# Design review: a minibinder for a YorD domain-containing protein

The target was a bacteriophage SP-beta YorD domain-containing protein from Clostridiaceae, and the sequence used may represent one domain of it. The binding site spanned a set of strands, their neighbouring loops and one face of a helix.

Target sequence: MRYAQIDENGICFADSYLSGEVNANDMVPLDENVISPLGKKYCDGKWQEVEQLQQIQLENDTEMIMQAITDLELENIKAQQQRQALAQQITNLELMILQGGE

Starting 94-residue minibinder: SNGAEMLREATKRFLENVIEDHPDWRVRVTVEPGVHEDPKLGPLPHFEFRIVVYDKNDRSRPIPLKIGLPFAFVATGGKRVMRAVAEDLLQKLN

The predicted pose of the binder on its target:
């Protein structure tokens, strides 16, 4: 399934071929044969050219890449913390049940 | 490029963590820099991610994914792309 991923302003920041169907507000289905709408704005079911894309800066590519890597590492840490917190909540609930639920 | 290799490694580590509860499954990632030709804006540099998730014991049915991510959106969009990939993979594997 091919999707355009859009930001809060409707700008397509990724063209993605996923394994299954996705139903989300930021995922616009694309026919496999259409020209990629990367950098275009999704508005009222149509893609519009955005003149401000000419202002995309190419310097600091390393900084942008390092930011993306840092964000992914933070997502991993957050996911690990959420799993640990859930495991603790389950353990606490089990102890309450074993104590007879006073 | 060096940036593409860094993104490849970070993406692989992220997705390996996503599927850690599926110990027979493996992740292969390639990241290639490229150019998306835009009729109005001309060449737009981007990264193409190619991801294959496969069962090490049965390689006949891999799960291929492909993402185009412009350089301009790497910092703001990279995490959101990978969250979408993670959700898609977990829905497929669970």
């Amino acid at each position: 399934m091919r999707y355009a991923q859009i930001d809060e302003n409707g700008i397509c920041f990724a063209d993605s071929y996923l394994s299954g169907e996705v139903n989300a507000n930021d995922m616009v289905p694309l026919d496999e044969n259409v020209i990629s709408p990367l950098g275009k704005k999704y508005c009222d079911g149509k893609w519009q050219e955005v003149e401000q894309l000419q202002q995309i800066q190419l310097e600091n590519d390393t900084e942008m890449i390092m930011q993306a890597i840092t964000d992914l590492e933070l997502e991993n840490i957050k996911a690990q913390q959420q799993r640990q917190a859930l495991a603790q909540q389950i353990t606490n609930l089990e102890l309450m049940i074993l104590q007879g639920g006073e | 490029s060096n940036g593409a290799e860094m993104l490849r490694e970070a993406t692989k580590r992220f997705l390996e963590n996503v599927i850690e509860d599926h110990p027979d499954w493996r992740v292969r990632v390639t990241v290639e820099p490229g150019v998306h030709e835009d009729p109005k804006l001309g060449p737009l540099p981007h990264f193409e991610f190619r991801i294959v998730v496969y069962d090490k014991n049965d390689r006949s049915r891999p799960i291929p994914l492909k993402i185009g991510l412009p350089f301009a959106f790497v910092a703001t969009g990279g995490k959101r792309v990978m969250r979408a990939v993670a959700e898609d993979l977990l829905q497929k594997l669970n």

All structures and binding effects were computed, not measured. The designs formed a ranked series of variants, each made from and compared with the template, meaning the best design up to that point.

## Binder helix 1

N17H, in the binder's helix 1, was predicted to weaken binding greatly relative to the template. Asn17 had hydrogen-bonded to target Asn76 and Arg83. The variant could not be placed on the target with confidence, so the cause is an inference: a bulkier ring may not reproduce the amide's bonding geometry.

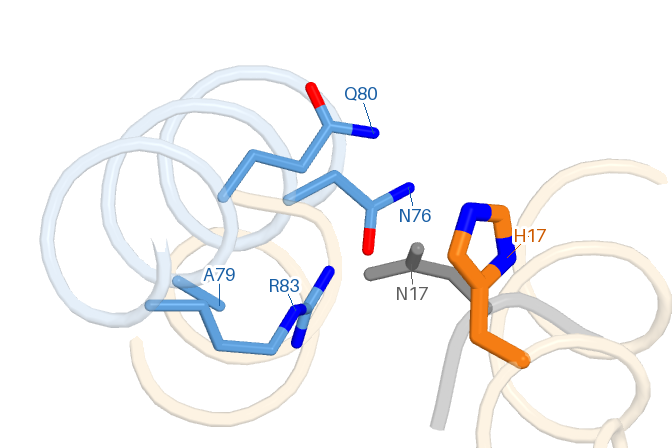
N17H laid onto the template's pose, with the old side chain in gray, the new one in orange, and target Asn76, Gln80 and Arg83 in blue. In every panel, a dashed line is a polar contact in that particular model; only those that persist from model to model count as bonds in the text.

Relative to the template, N17S made the predicted interaction much weaker. No reliable complex emerged. Serine can form hydrogen bonds but may be too short to reach the same partners. Together with histidine, it suggested that polarity alone was not enough here.

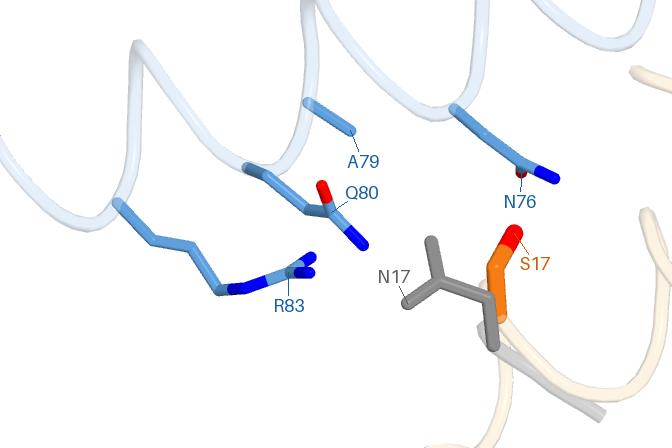
N17S laid onto the template's pose, near target Asn76, Gln80 and Arg83.

## The target's strands and adjoining loops

The computed verdict on F73R, in a binder loop, was strongly detrimental. Phe73 had rested against target Ile11, Phe13 and Gly39. The variant's position was uncertain, but a flexible, charged side chain probably suited this nonpolar patch less well than a flat ring.

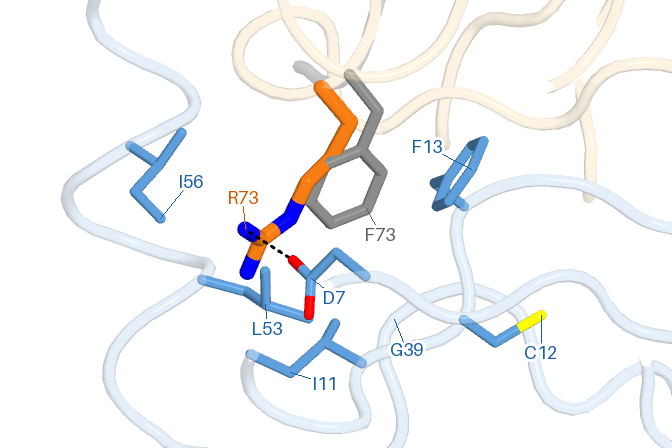
F73R with target Ile11, Phe13 and Gly39.

Versus the template, the R80P variant was expected to be a far weaker binder. Arg80, in the binder's helix 2, had formed salt bridges with target Glu8 and Asp26, hydrogen-bonded to the backbone of target Ile6 and leaned on target Phe13. Proline cannot supply those polar bonds and tends to distort helices. Without a dependable structure, the two effects could not be separated.

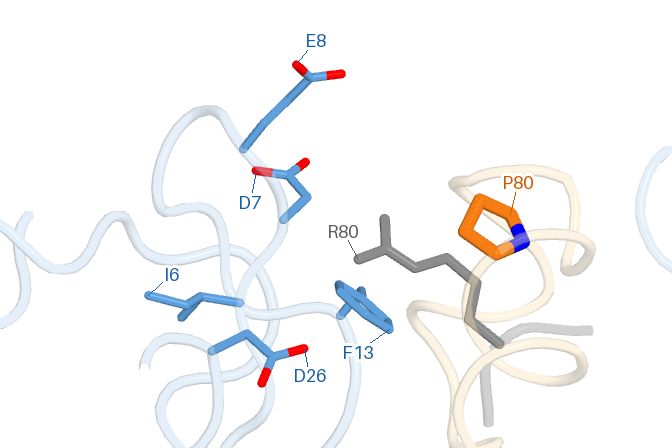
R80P with target Ile6, Glu8, Phe13 and Asp26.

Had L65R been adopted, the target would have been held much more weakly, according to the prediction. Leu65, in the binder's strand 3, had contacted target Leu18 and Ser19, beside the backbone pairing of binder Lys66 with target Tyr17. The variant had no well-defined binding mode. A charge here may have disturbed both the packing and the adjacent pairing.

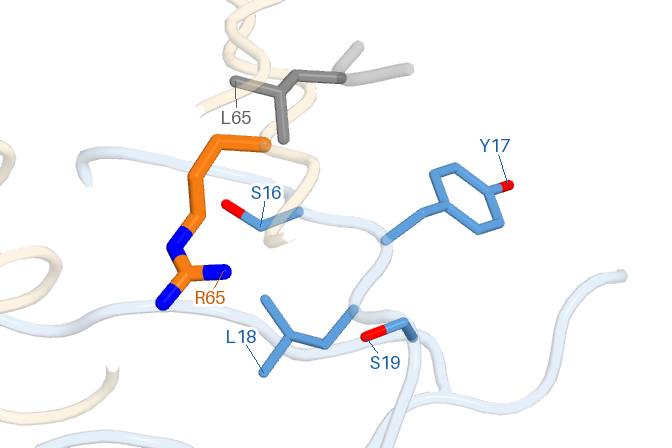
L65R with target Tyr17, Leu18 and Ser19.

## The target's helix and the loop before it

For P45E, in the binder's strand 2, the predicted call was weakened binding. Pro45 had only grazed target Leu58, and the variant could not be positioned reliably, so the contacts did not explain the loss.

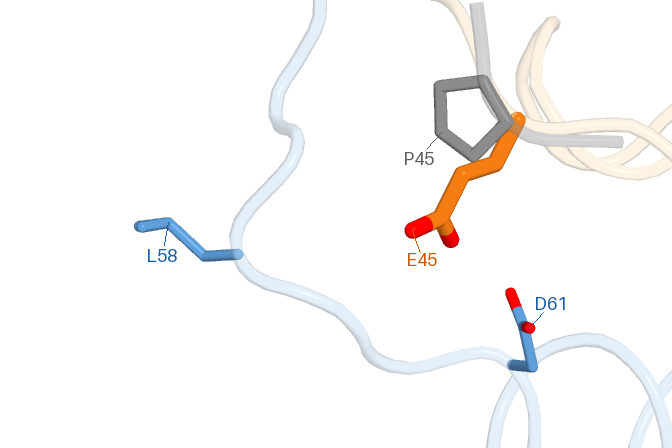
P45E with target Leu58 and Asp61.

R83Y, in the binder's helix 2, made the modelled interaction weaker than the template's. Binder Arg83 had made only marginal contact with target Glu75, and the tyrosine's placement was unresolved. Opposite charges attract without close packing, so removing the positive charge may have mattered.

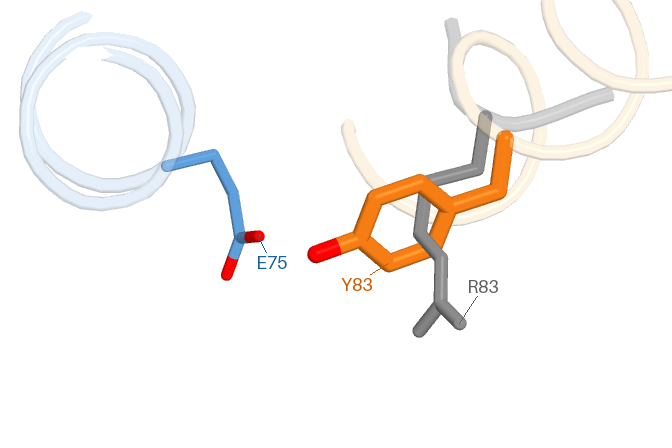
R83Y with target Glu75.

A10M, in the binder's helix 1, was computed to be highly detrimental. Ala10 had sat against target Ile69, where the two helices met. The variant gave no trustworthy complex. Methionine kept the nonpolar character but probably needed more room than the methyl group had occupied.

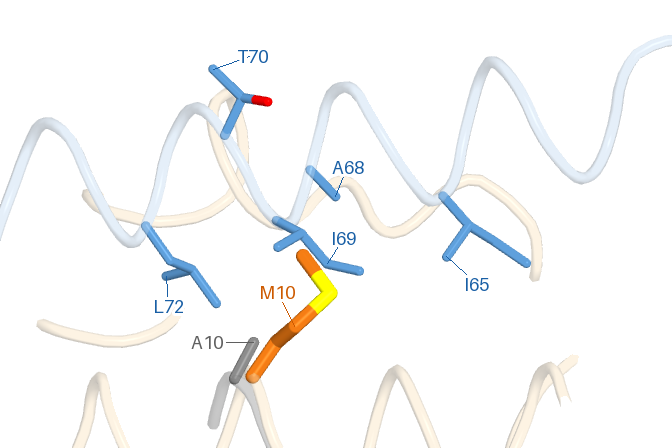
A10M laid onto the template's pose, near target Ile65, Ile69 and Leu72.

## Around target Phe13 and Ser19

The V81L variant was predicted to be a much weaker binder than the template. Val81, in the binder's helix 2, had touched target Phe13. Leucine is longer and branches differently, which may have crowded the ring, although no firm structure was available to show this.

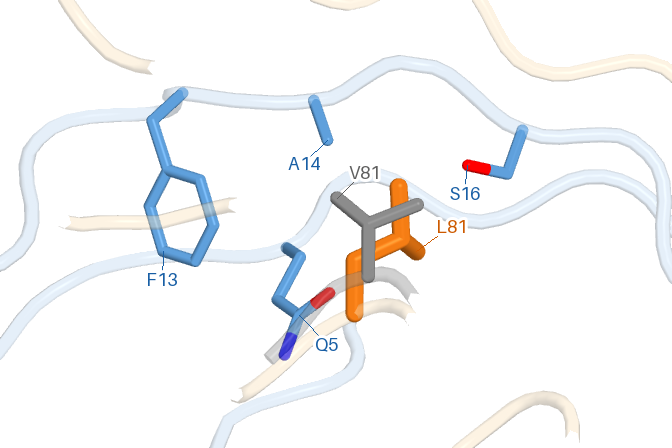
V81L with target Gln5, Phe13, Ala14 and Ser16.

With D88L, the target was expected to be held far more weakly. Asp88, further along the binder's helix 2, had lain against target Leu18 and Ser19, hydrogen-bonding to the Ser19 side chain and the backbone of Ser19 and Gly20. The variant's pose was uncertain. Leucine's side chain accepts no hydrogen bonds, which likely cost the binder its hold on this target loop.

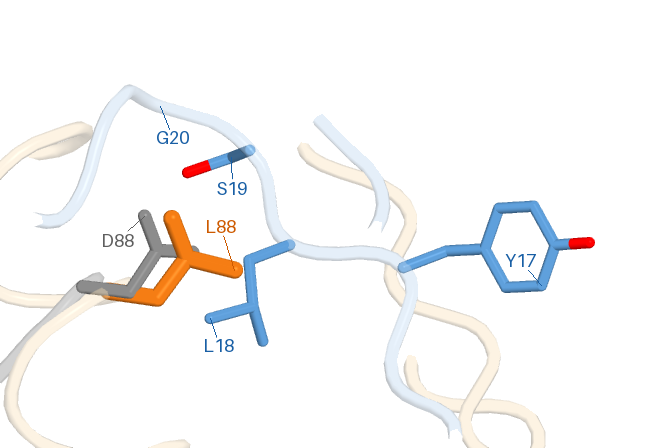
D88L laid onto the template's pose, near target Leu18, Ser19 and Gly20.

For L69F, the computed call was greatly weakened binding. Leu69, in the binder's strand 3, had met target Phe13, and the variant yielded no convincing complex. As with V81L, a larger hydrophobic group may not have fitted beside that ring.

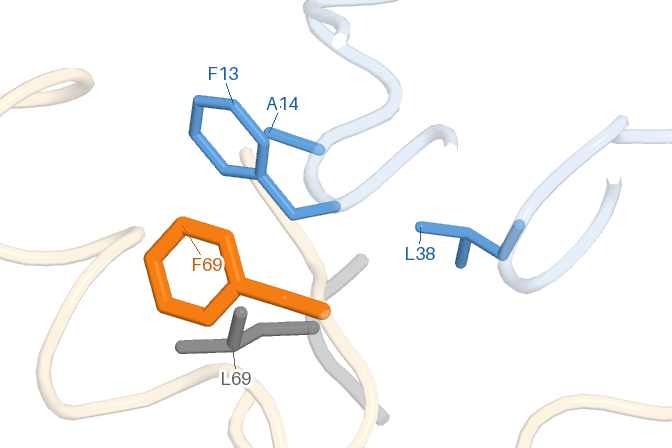
L69F with target Phe13, Ala14 and Leu38.

## The face and start of the target's helix

Relative to the template, G78F made the predicted interaction much stronger, and this design became the template. Gly78, in the binder's helix 2, had made no lasting contact, whereas Phe78 covered target Ala68, Ile69 and Leu72. The ring probably filled a vacant hydrophobic space, and replacing glycine may also have steadied the helix.

Elsewhere, binder Met6 gained contact with target Thr62 and Ile65, and binder Phe71 with target Glu59. Binder Asn17 lost its hydrogen bond to target Arg83, while binder His36 and Ala75 parted from target Leu38 and Met64, respectively.

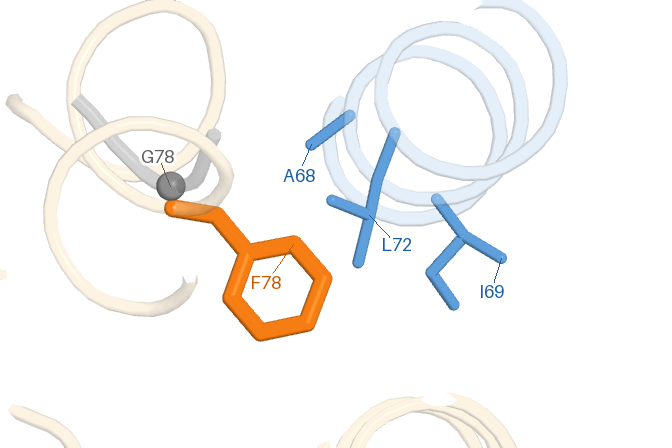
G78F with target Ala68, Ile69 and Leu72.

The predicted effect of F71I, in a binder loop, was inconsequential, and the template was kept. Phe71 had lain along target Gln57, Leu58 and Glu59. Ile71 merely brushed target Met64, while binder His36 regained target Leu38. Either the ring's contacts contributed little or their loss was offset.

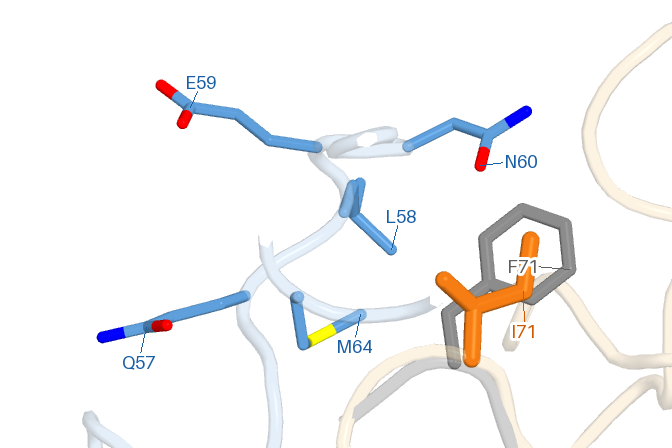
F71I with target Gln57, Leu58, Glu59 and Met64.

Versus the template, the G3A variant was modelled as about an equally good binder and was not carried forward. Gly3, in the binder's helix 1, had scarcely reached target Ile65, whereas Ala3 settled against target Asn60 and Ile65. The added methyl group perhaps buried too little surface to matter.

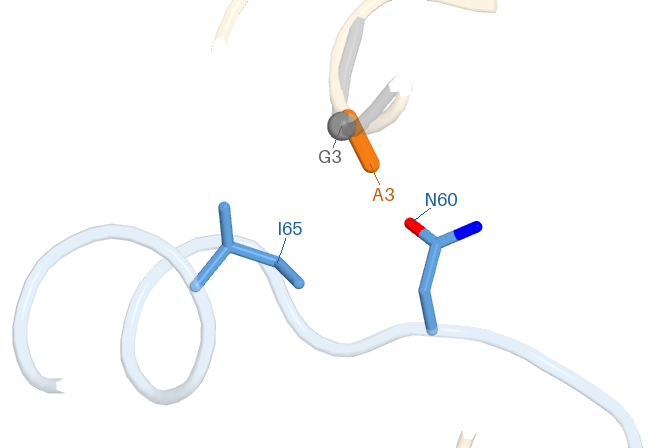
G3A with target Asn60 and Ile65.

With F78Y, the target was predicted to be held about as tightly, so the template retained Phe78. Tyrosine contacted the same target residues, Ala68, Ile69 and Leu72. This suggested that the ring did the work and the hydroxyl was simply tolerated.

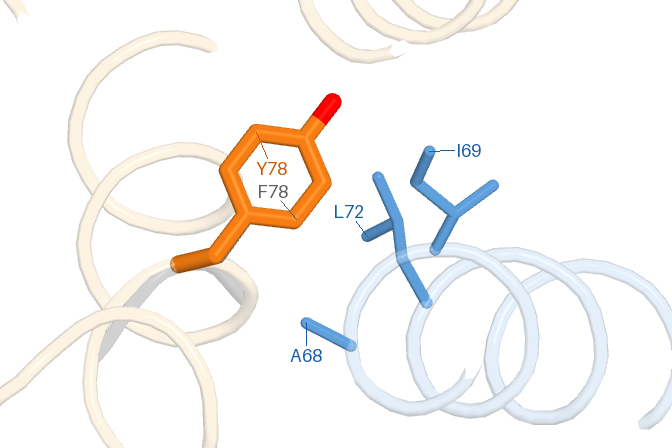
F78Y with target Ala68, Ile69 and Leu72.

## Binder strand 3

For P70L, the predicted call was improved binding, and this design became the template. Pro70 had contacted target Leu38. Leu70 kept that contact, added packing against target Phe13 and formed a backbone-to-backbone hydrogen bond with it. Proline lacks a backbone NH, so replacing it plausibly let the strand pairing extend.

Binder Asp38 also gained a salt bridge to target Lys40, and binder His36 and Leu41 picked up target Leu38 and Val50, respectively. Three binder residues lost a target partner: Phe71 left Glu59, Phe73 left Gly39 and Val81 left Phe13.

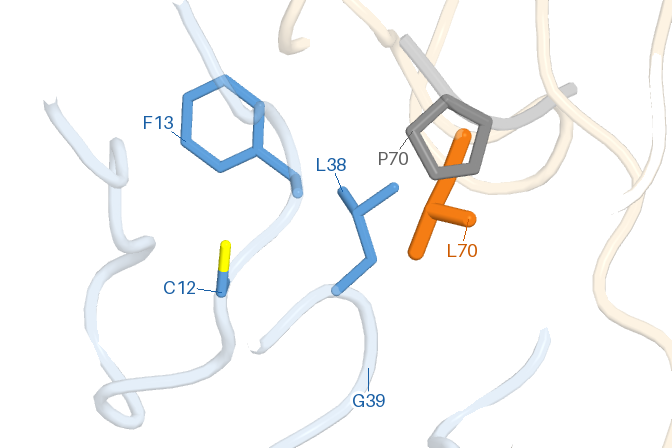
P70L with target Cys12, Phe13, Leu38 and Gly39.

## The whole interface

The best design carried G78F and P70L. Its interface was modelled with confidence, and its predicted binding was far better than that of the starting design.

Final sequence: SNGAEMLREATKRFLENVIEDHPDWRVRVTVEPGVHEDPKLGPLPHFEFRIVVYDKNDRSRPIPLKIGLLFAFVATGFKRVMRAVAEDLLQKLN

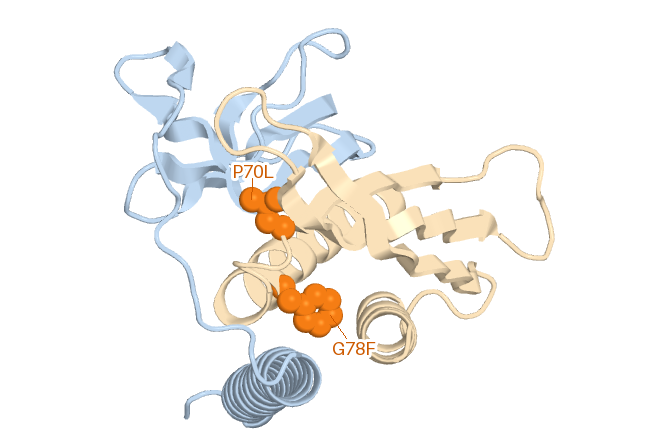
The final complex, with the target in pale blue, the binder in pale orange and the G78F and P70L side chains as orange spheres.

Along the target's helix, the predictions favored hydrophobic cover. Binder position 78 did well with an aromatic ring, either phenylalanine or tyrosine, over target Ala68, Ile69 and Leu72, while position 10 preferred the small alanine.

At the target's strands, they favored backbone pairing through binder residues 66, 68 and 70, with leucine rather than proline at 70. Binder Leu65, Leu69 and Phe73 supplied nonpolar packing. The polar anchors were binder Arg80, facing target Glu8 and Asp26, and binder Asp88, facing target Ser19 and Gly20.

The predictions also favored keeping binder Arg83, which formed a salt bridge with target Glu75 in the final design. Binder Asn17 and Pro45 outranked the replacements tried, although neither was among the final contacts, and the mutations at positions 3 and 71 made little difference. The changes to avoid were arginine at 65 or 73, extra bulk at 10, 69 or 81, proline at 80, and a nonpolar side chain at 88.